How can an antibody grip a surface where acidic side chains and exposed loop backbone lie among only small nonpolar patches? That is the problem at this site on the anti-sigma factor antagonist from Amycolatopsis suaedae, where polar groups that give up water need new partners. Every structure and binding outcome here comes from computation, and none from experiment.

Target sequence: MPMSHLACYSRADEEATVLVVSGDVDTVTAPALAGQIRARLTTPASTVVVDLDRVAFLGVSGLRVLISAYRQARRDGVDLRIAATSGRIRHYLTVAGLSPALR

Starting antibody Fv: VH: EVQLQQSGAELVKPGASVKLSCKASGYTFTSFNMHWVKQRPGRGLEWIGRINTDSGIKKYNLKFKSKATLTVDKPSSTAYMQLSSLTSEDSAVYYCARIPSTPAAKSRYWGQGTTLTVSS VL: QAVVTQESALTTSPGETVTLTCRSSTGAITTGHYVNWVQEKPRHLFTGLIGGTSKRFPGVPARFSGSLIGNKAALTITGAQTEDEAIYFCALTYGRDTVFGGGTKLTVL

Folding the sequences together gives this model.
């Protein structure tokens, strides 16, 4: 099996921190994504955007990370949004109950 | 030109509630959080909280969580703060403000303030 | 909850350089904090000067600069002018909490 890869970087918008995610989110890489999102949930920004437009694969472990992050953001008064233009990924997120976070 | 126009001075009795307003103009209201700040003489400034004007998600200073309620009305581009169970400690000038919160922020604006006097 | 401390008062003269500081009770102020500096003039006239530690907002005179010095945030006025007489607040945002300092009254004689 080829090794999966995940790359993340972030940028600031006026009212948001944007975390851009590339590659695969699977059992191997999901913990790294969780850490990256957690780090942005502690920044001063009141809005955090997780941008999945460069994600090739989003597995169940990735969905679990996003659900947990969404719930934590709500508890912390942070607006967590998920950006995805792929219809397949948007559908997967919707079925997982993350349609309120979709951009 | 960006403006944050606050409602006029209020004189209220202890135990009452009051709802202060902040009407925004000159920008896209839902693109920026609205903050509320309290100022008493000799006490400096106290951050009350903020509201995401698009989602309605709020964050309060713990000191004010049972005192203040932040809301918005998107069609009128107006933010509101309700203060409940008023006491003399609530007498202050209250500001709405766009306070920068990221390195990319280019803007800051303060309303003119609303004076609240709580008197028997 | 953090306590943010500023000098209560400072006196300077026109043309002098003065530095105001802002310190957190919870530890060093770092680039992980978002530091704002706000000027208050009479009749509750608030003007944002500096955001993000060092970024001057449009229209703010170049004599105002912000930085981190040691464990503190600093506002430096290089060549103070009489109209700079005001109260200066720092606001410190970290982990979603915003705390204002008590303010520094700057007198320019």
């Amino acid at each position: 099996m080829p090794m999966s890869h995940l790359a993340c970087y972030s940028r600031a918008d006026e009212e948001a921190t944007v975390l851009v995610v590339s590659g695969d989110v699977d059992t191997v890489t999901a913990p790294a994504l969780a850490g990256q999102i957690r780090a942005r949930l502690t920044t001063p920004a009141s809005t955090v955007v997780v941008d999945l437009d460069r994600v090739a694969f989003l597995g169940v472990s990735g969905l679990r990370v996003l659900i947990s992050a969404y719930r934590q953001a709500r508890r912390d008064g942070v607006d967590l949004r998920i950006a995805a233009t792929s219809g397949r990924i948007r559908h997967y997120l919707t079925v997982a109950g993350l349609s309120p976070a979709l951009r | 030109e960006v403006q944050l126009q606050q409602s006029g001075a209020e004189l209220v009795k202890p135990g009452a509630s009051v709802k202060l307003s902040c009407k925004a103009s000159g920008y896209t209201f839902t693109s920026f959080n609205m903050h509320w700040v309290k100022q008493r003489p000799g006490r400096g400034l106290e951050w009350i909280g903020r509201i995401n004007t698009d989602s309605g998600i709020k964050k309060y200073n713990l000191k004010f969580k049972s005192k203040a309620t932040l809301t918005v009305d998107k069609p009128s581009s107006t933010a509101y703060m309700q203060l409940s169970s008023l006491t003399s400690e609530d007498s202050a000038v209250y500001y709405c403000a766009r306070i920068p919160s990221t390195p990319a922020a280019k803007s800051r604006y303060w309303g003119q303030g609303t004076t609240l006097t709580v008197s028997s | 909850q953090a306590v943010v401390t500023q000098e209560s008062a400072l006196t300077t003269s026109p043309g002098e350089t003065v530095t105001l500081t802002c310190r957190s009770s919870t530890g060093a102020i770092t680039t992980g904090h978002y530091v704002n500096w706000v000027q208050e003039k009479p009749r509750h006239l608030f003007t944002g000067l500096i955001g993000g530690t060092s970024k001057r907002f449009p229209g703010v005179p170049a004599r105002f600069s912000g930085s981190l010095i040691g464990n503190k945030a600093a506002l430096t006025i290089t060549g103070a002018q009489t109209e700079d007489e005001a109260i200066y607040f720092c606001a410190l945002t970290y982990g979603r909490d915003t705390v204002f300092g008590g303010g520094t009254k700057l007198t320019v004689l």

Numbering is sequential along each chain. Antibody residues are marked heavy or light, and unmarked residues belong to the target. Each mutant is made from and compared with the template, the best design so far.

## Mutant 1

What does heavy P103L do in CDR-H3?

Prediction: It is expected to hurt. The proline only grazes A12, yet with leucine the complex cannot be modelled reliably. So slight a contact explains little, but the rigid ring may hold the loop in shape.

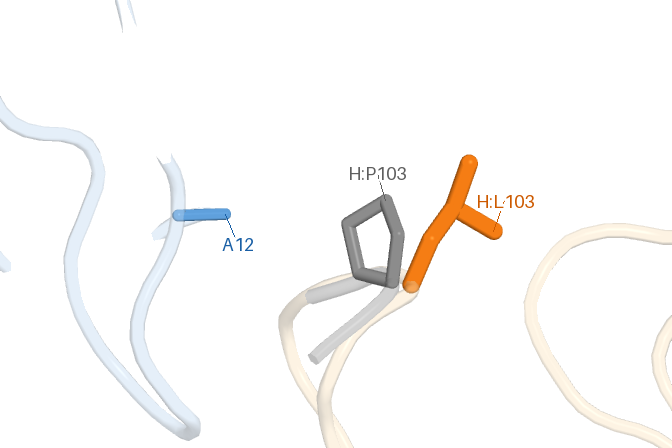
Heavy P103L is shown near A12, with the old side chain gray, the new one orange and target residues blue. In every panel, a dashed line is a polar contact in that particular model; the text follows the consensus of the predictions, so the two can differ.

## Mutant 2

How does heavy T102S + light G32P fare?

Prediction: The pair is predicted to impair binding. The CDR-H3 threonine hydrogen-bonds to the backbone of D13 and E14 and rests against E14, E15 and A16, while the CDR-L1 glycine skims P44. Serine lacks a methyl group and proline restricts the backbone, but without a dependable structure, either could be responsible.

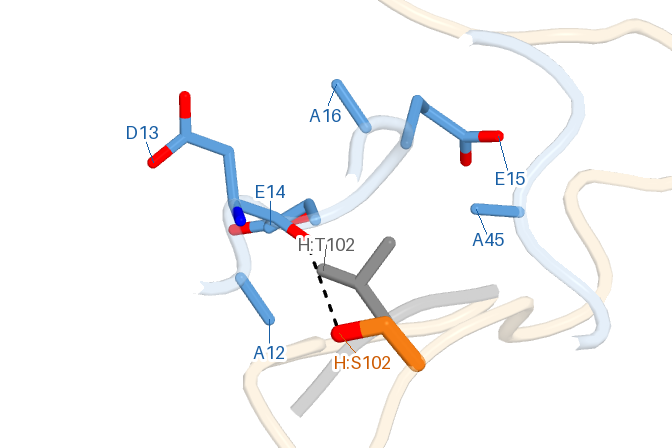
Heavy T102S is shown with A12 through A16 and A45.

## Mutant 3

What about heavy I57V + T102S?

Prediction: This is expected to hurt badly. The CDR-H2 isoleucine lies against R74, G77, V78 and D79, and the threonine holds the acidic loop around E14. Trimming both may loosen two separate patches, though the new contacts are uncertain.

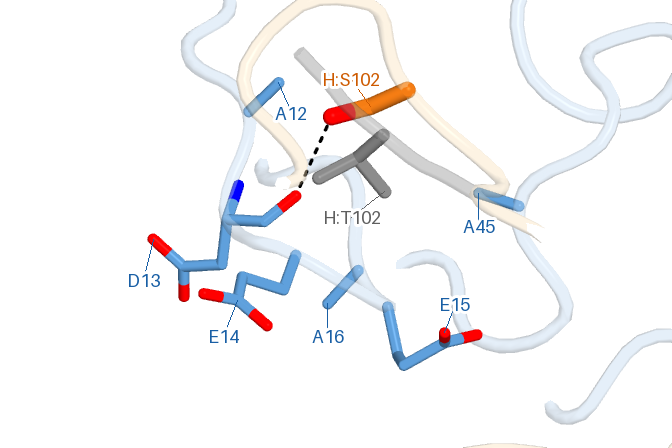
Heavy T102S appears beside D13, E14, E15 and their neighbours.

## Mutant 4

What follows from heavy R50S + S107V?

Prediction: The changes are predicted to impair binding severely, and no trustworthy structure emerges. The CDR-H2 arginine leans on S46 and hydrogen-bonds to the G77 backbone, a reach serine probably cannot match. The original CDR-H3 serine only brushes E14, but valine there may also contribute.

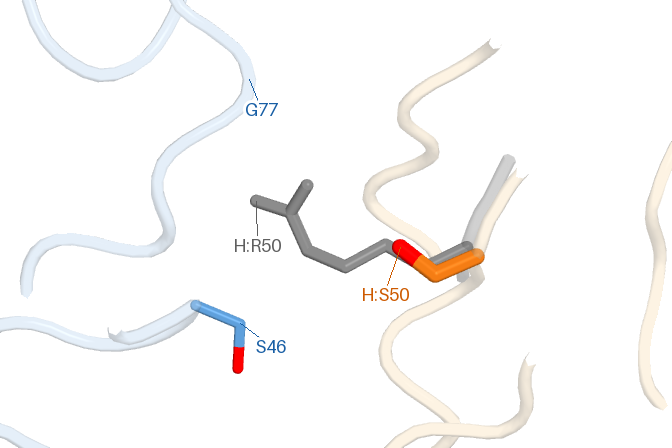
Heavy R50S is shown with S46 and G77.

## Mutant 5

What happens with heavy N52D + D54E in CDR-H2?

Prediction: Together they are expected to hurt greatly. The asparagine hydrogen-bonds to T47 and D79, and heavy D54 forms a salt bridge with R81. The mutant cannot be placed with confidence, but a new acid might repel D79, and the longer glutamate might misalign the bridge.

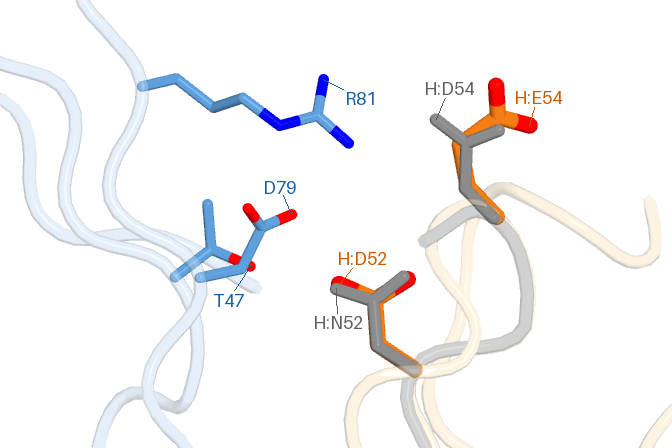
Heavy N52D + D54E is laid onto the template's pose beside T47, D79 and R81.

## Mutant 6

How does heavy S55R + K58L compare?

Prediction: This CDR-H2 pair is predicted to improve binding and becomes the template. The serine hardly reaches D79 and R81, whereas arginine lies against R81 and hydrogen-bonds to the backbone of P100 and L102, perhaps outweighing the repulsion between like charges. Heavy position 58 only skims G77 before and after, and light R96 gains contacts with D76. Neither change is isolated here.

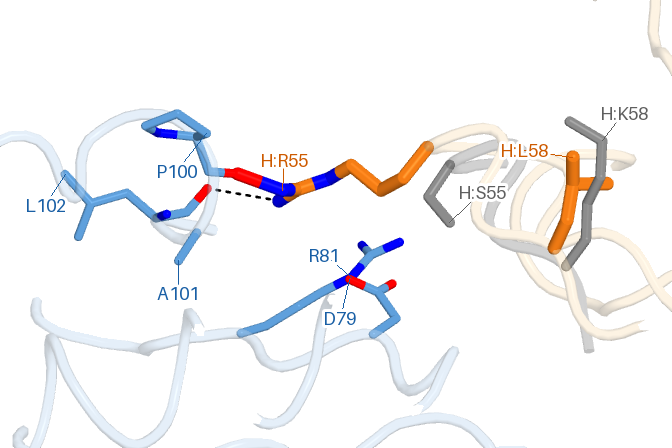
Heavy S55R + K58L is shown with D79, R81 and P100 through L102.

## Mutant 7

What does light R96H do in CDR-L3?

Prediction: It is expected to help greatly and is carried forward. Histidine keeps the arginine's hydrogen bond to the L41 backbone and its packing against V78, but gives up the D76 contacts, including a salt bridge. The contacts do not explain the gain; a compact, mostly neutral ring may simply be easier to bury.

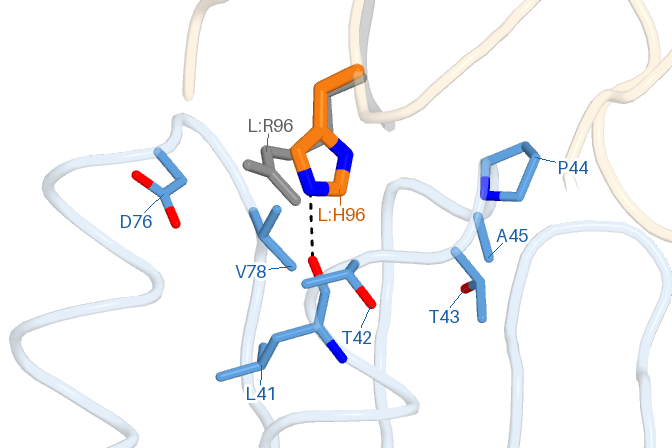
Light R96H is shown with L41 through A45, D76 and V78.

## Mutant 8

What comes of heavy L58K + S101A?

Prediction: The pair is predicted to impair binding. The restored lysine grazes G77 just as leucine does. In CDR-H3, serine sits against P44, whereas alanine scarcely reaches P44 and A45. That looser fit may matter, though the reversion could too.

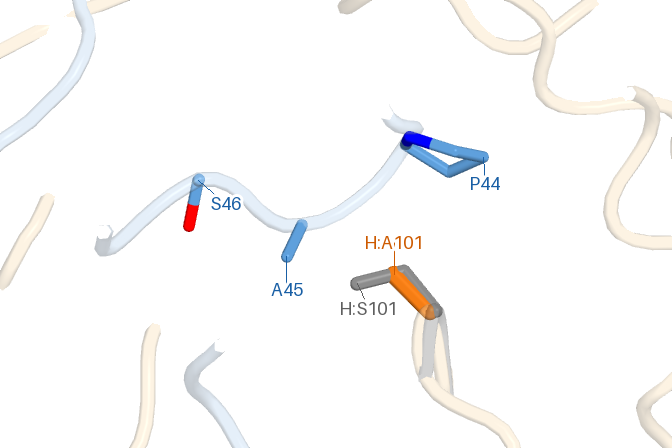
Heavy S101A is shown with P44, A45 and S46.

## Mutant 9

How does heavy I57K + light G95I fare?

Prediction: It is expected to hurt severely. Lysine puts a charge where isoleucine covers R74 and G77 through D79, and the light change adds bulk where glycine skirts T42 through P44. Either could disturb the fit, and no reliable model distinguishes them.

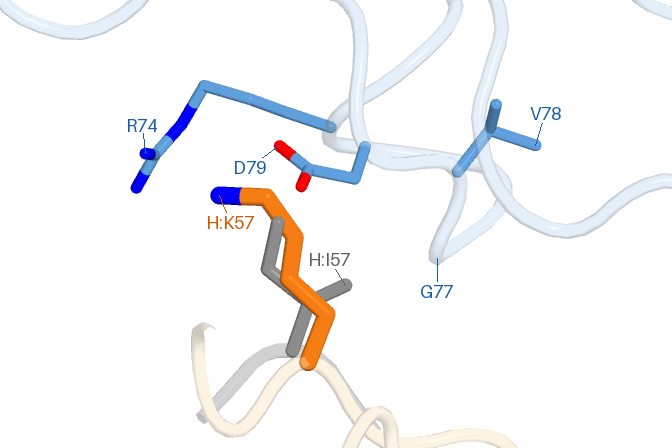
Heavy I57K is shown with R74 and G77 through D79.

## Mutant 10

What about heavy I57V + K106A?

Prediction: These changes are predicted to impair binding strongly. Valine keeps the contacts with G77 through D79 but loses R74. In CDR-H3, alanine hydrogen-bonds through its backbone to E14, which lysine only brushes, and heavy R55 gains contact with D79. These modest shifts do not readily explain so large an effect.

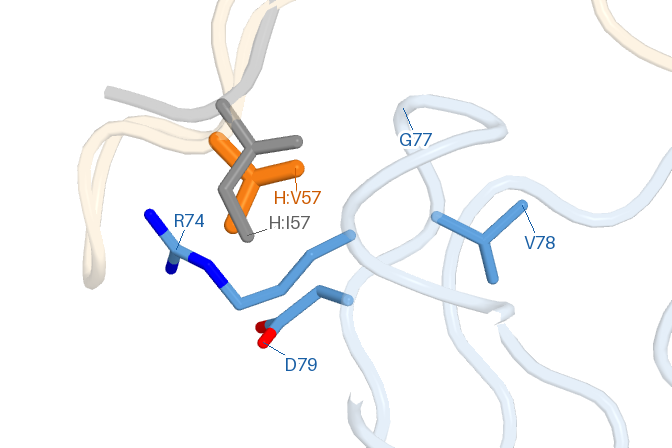
Heavy I57V appears beside R74 and G77 through D79.

## Mutant 11

What happens with heavy R108S + light G95R?

Prediction: The pair is expected to help, and both changes join the template. The new CDR-L3 arginine settles against T42, which glycine hardly meets, and light H96 gains a hydrogen bond to the T43 backbone. Heavy position 108 has no lasting target contact in either form, though an indirect contribution is possible.

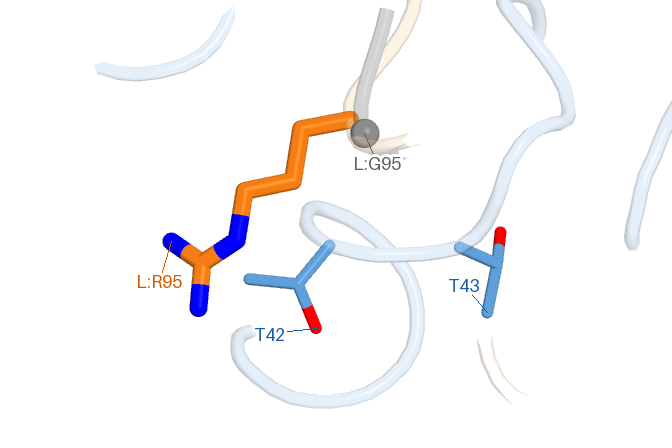
Light G95R is shown with T42 and T43.

## Mutant 12

What does light R95Y do?

Prediction: Binding is expected to stay about the same, and the template keeps arginine. Both side chains rest against T42, suggesting that contact matters more here than positive charge.

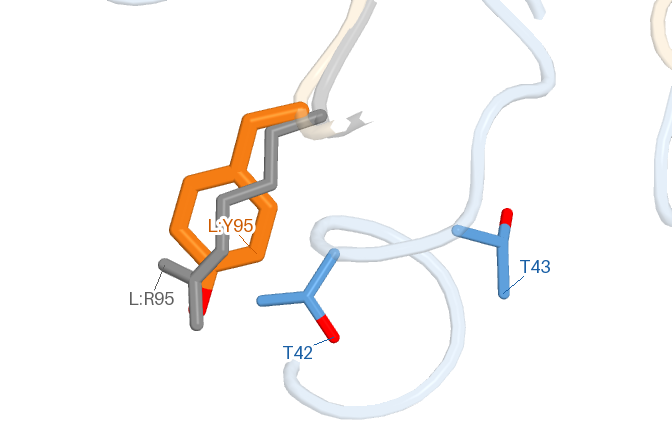
Light R95Y appears beside T42 and T43.

## Mutant 13

What follows from heavy T102A + P103V?

Prediction: This is predicted to impair binding sharply. Alanine holds E14 through packing and a backbone hydrogen bond, but loses the threonine's contacts with D13, E15 and A16. Valine loses the proline's packing against A12. Farther away, heavy R50 slips off S46 and heavy R55 off R81, which, despite a few new contacts, suggests a wider disturbance.

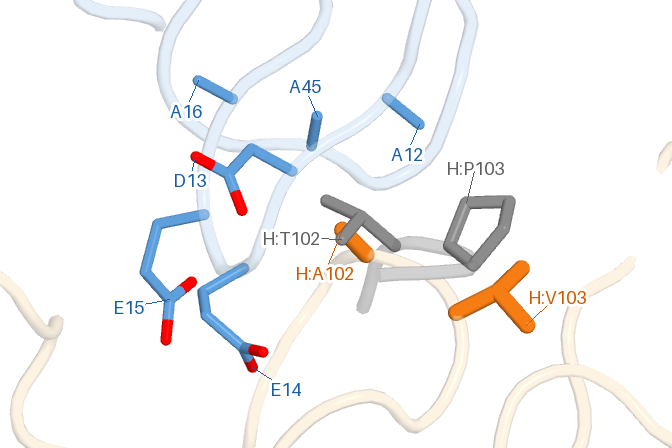
Heavy T102A + P103V is shown with A12 through A16 and A45.

## Mutant 14

How does heavy R55Y + P103I compare?

Prediction: It is expected to hurt. Tyrosine lies against D79, R81 and P100 and keeps the P100 backbone bond. It removes the like charge near R81, but also the salt bridge that arginine now makes with D79. Isoleucine meets A12 more loosely than proline, so either change could be the cause.

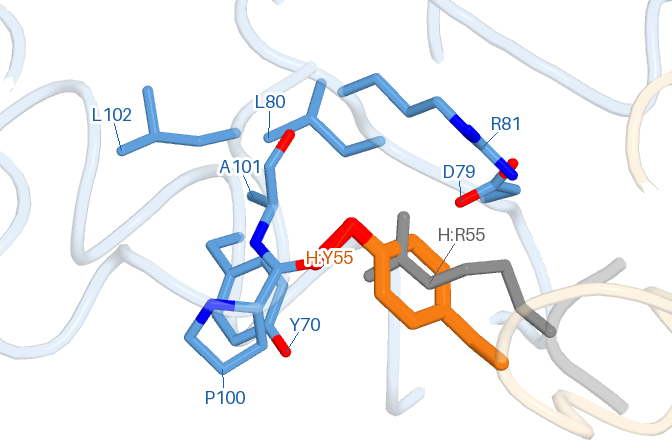
Heavy R55Y is shown with Y70, D79 through R81 and P100 through L102.

## Mutant 15

What comes of heavy F32K + N52H?

Prediction: The pair is predicted to impair binding greatly. In CDR-H1, phenylalanine covers E14 and E15, while lysine covers only E15, and heavy K106 also loses E14. Histidine keeps the asparagine's D79 contacts and adds a hydrogen bond to T47, and heavy R98 gains salt bridges to both glutamates. The added polar contacts may not repay the lost packing.

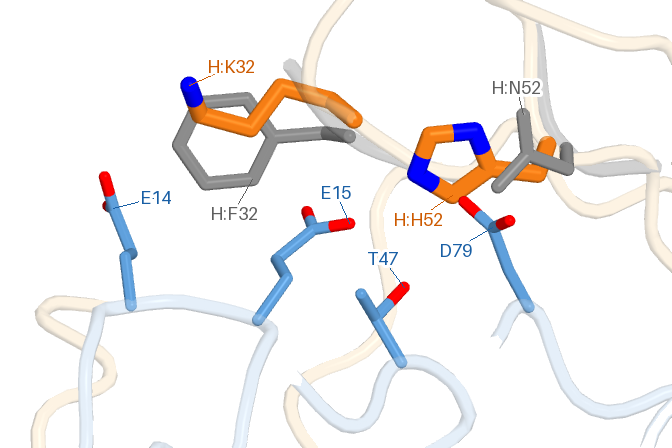
Heavy F32K + N52H is shown with E14, E15, T47 and D79.

## Mutant 16

What about heavy S101I + A105H in CDR-H3?

Prediction: This is expected to hurt badly. Isoleucine meets P44 as serine does, and histidine loses the alanine's faint contact with E14. Heavy T102 loses its D13 bond, and heavy N52 switches from D79 to S46 and T47, so the extra bulk may displace other contacts.

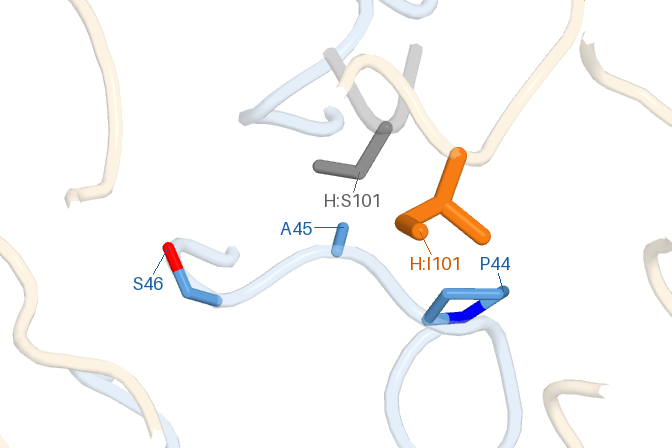
Heavy S101I appears beside P44, A45 and S46.

## Mutant 17

How does heavy T102S + light T93V fare?

Prediction: The changes are predicted to impair binding severely. Serine keeps the D13 bond and touches E14, but loses the E14 backbone bond and the packing against E15 and A16. The CDR-L3 valine meets P44 as threonine does, while heavy R55 loses its D79 salt bridge. A weaker hold on the acidic loop is a plausible cause, though not an isolated one.

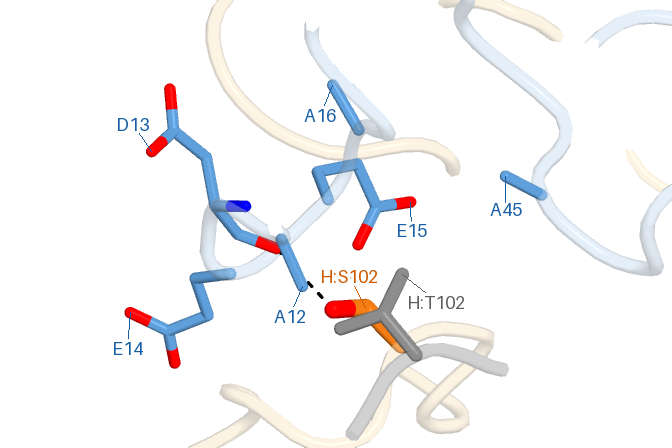
Heavy T102S is drawn with A12 through A16 and A45.

## Mutant 18

What happens with heavy P103I + light Y34E?

Prediction: The pair is expected to hurt. Isoleucine only brushes A12, where proline fits closely. In CDR-L1, glutamate still reaches P44, but an acid probably suits that nonpolar ring less well than tyrosine does.

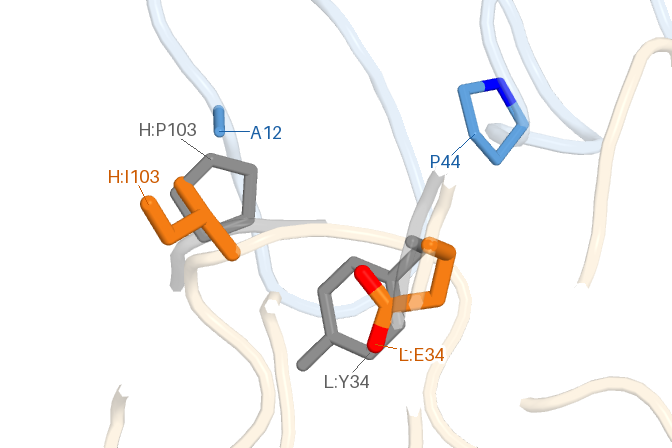
Heavy P103I + light Y34E is shown with A12 and P44.

## The resulting design

The best design is mutant 11, carrying heavy S55R + K58L + R108S and light G95R + R96H. It is predicted to bind far better than the start, and its interface is modelled with confidence.

Final sequence: VH: EVQLQQSGAELVKPGASVKLSCKASGYTFTSFNMHWVKQRPGRGLEWIGRINTDRGILKYNLKFKSKATLTVDKPSSTAYMQLSSLTSEDSAVYYCARIPSTPAAKSSYWGQGTTLTVSS VL: QAVVTQESALTTSPGETVTLTCRSSTGAITTGHYVNWVQEKPRHLFTGLIGGTSKRFPGVPARFSGSLIGNKAALTITGAQTEDEAIYFCALTYRHDTVFGGGTKLTVL

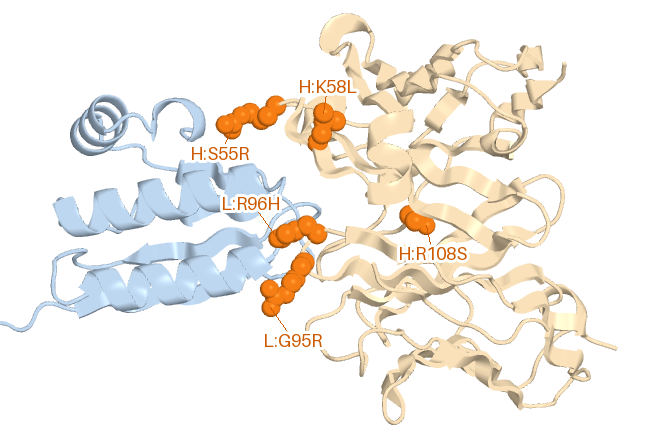
The final complex has the target pale blue, the antibody pale orange and the side chains that differ from the start as orange spheres.

## What does this target want from a binder?

Along A12 through A16, the predictions favor close packing and hydrogen bonds, supplied by aromatic heavy F32, polar heavy N33 and T102, rigid heavy P103 and small heavy A104. Around G77 through R81, they favor long heavy R50, neutral heavy N52, acidic heavy D54 and nonpolar heavy I57, with heavy R55 reaching D79 and the P100 backbone.

Along L41 through A45, the clearest preference is histidine over arginine at light 96. Arginine or tyrosine serves at light 95, while light Y34, light T93 and heavy S101 surround P44.

The predictions argue against replacing heavy P103, shortening heavy R50, I57 or T102, crowding CDR-H3, or trading aromatic contacts for charges. Most of these cautions rest on paired changes, so the share of each position remains uncertain.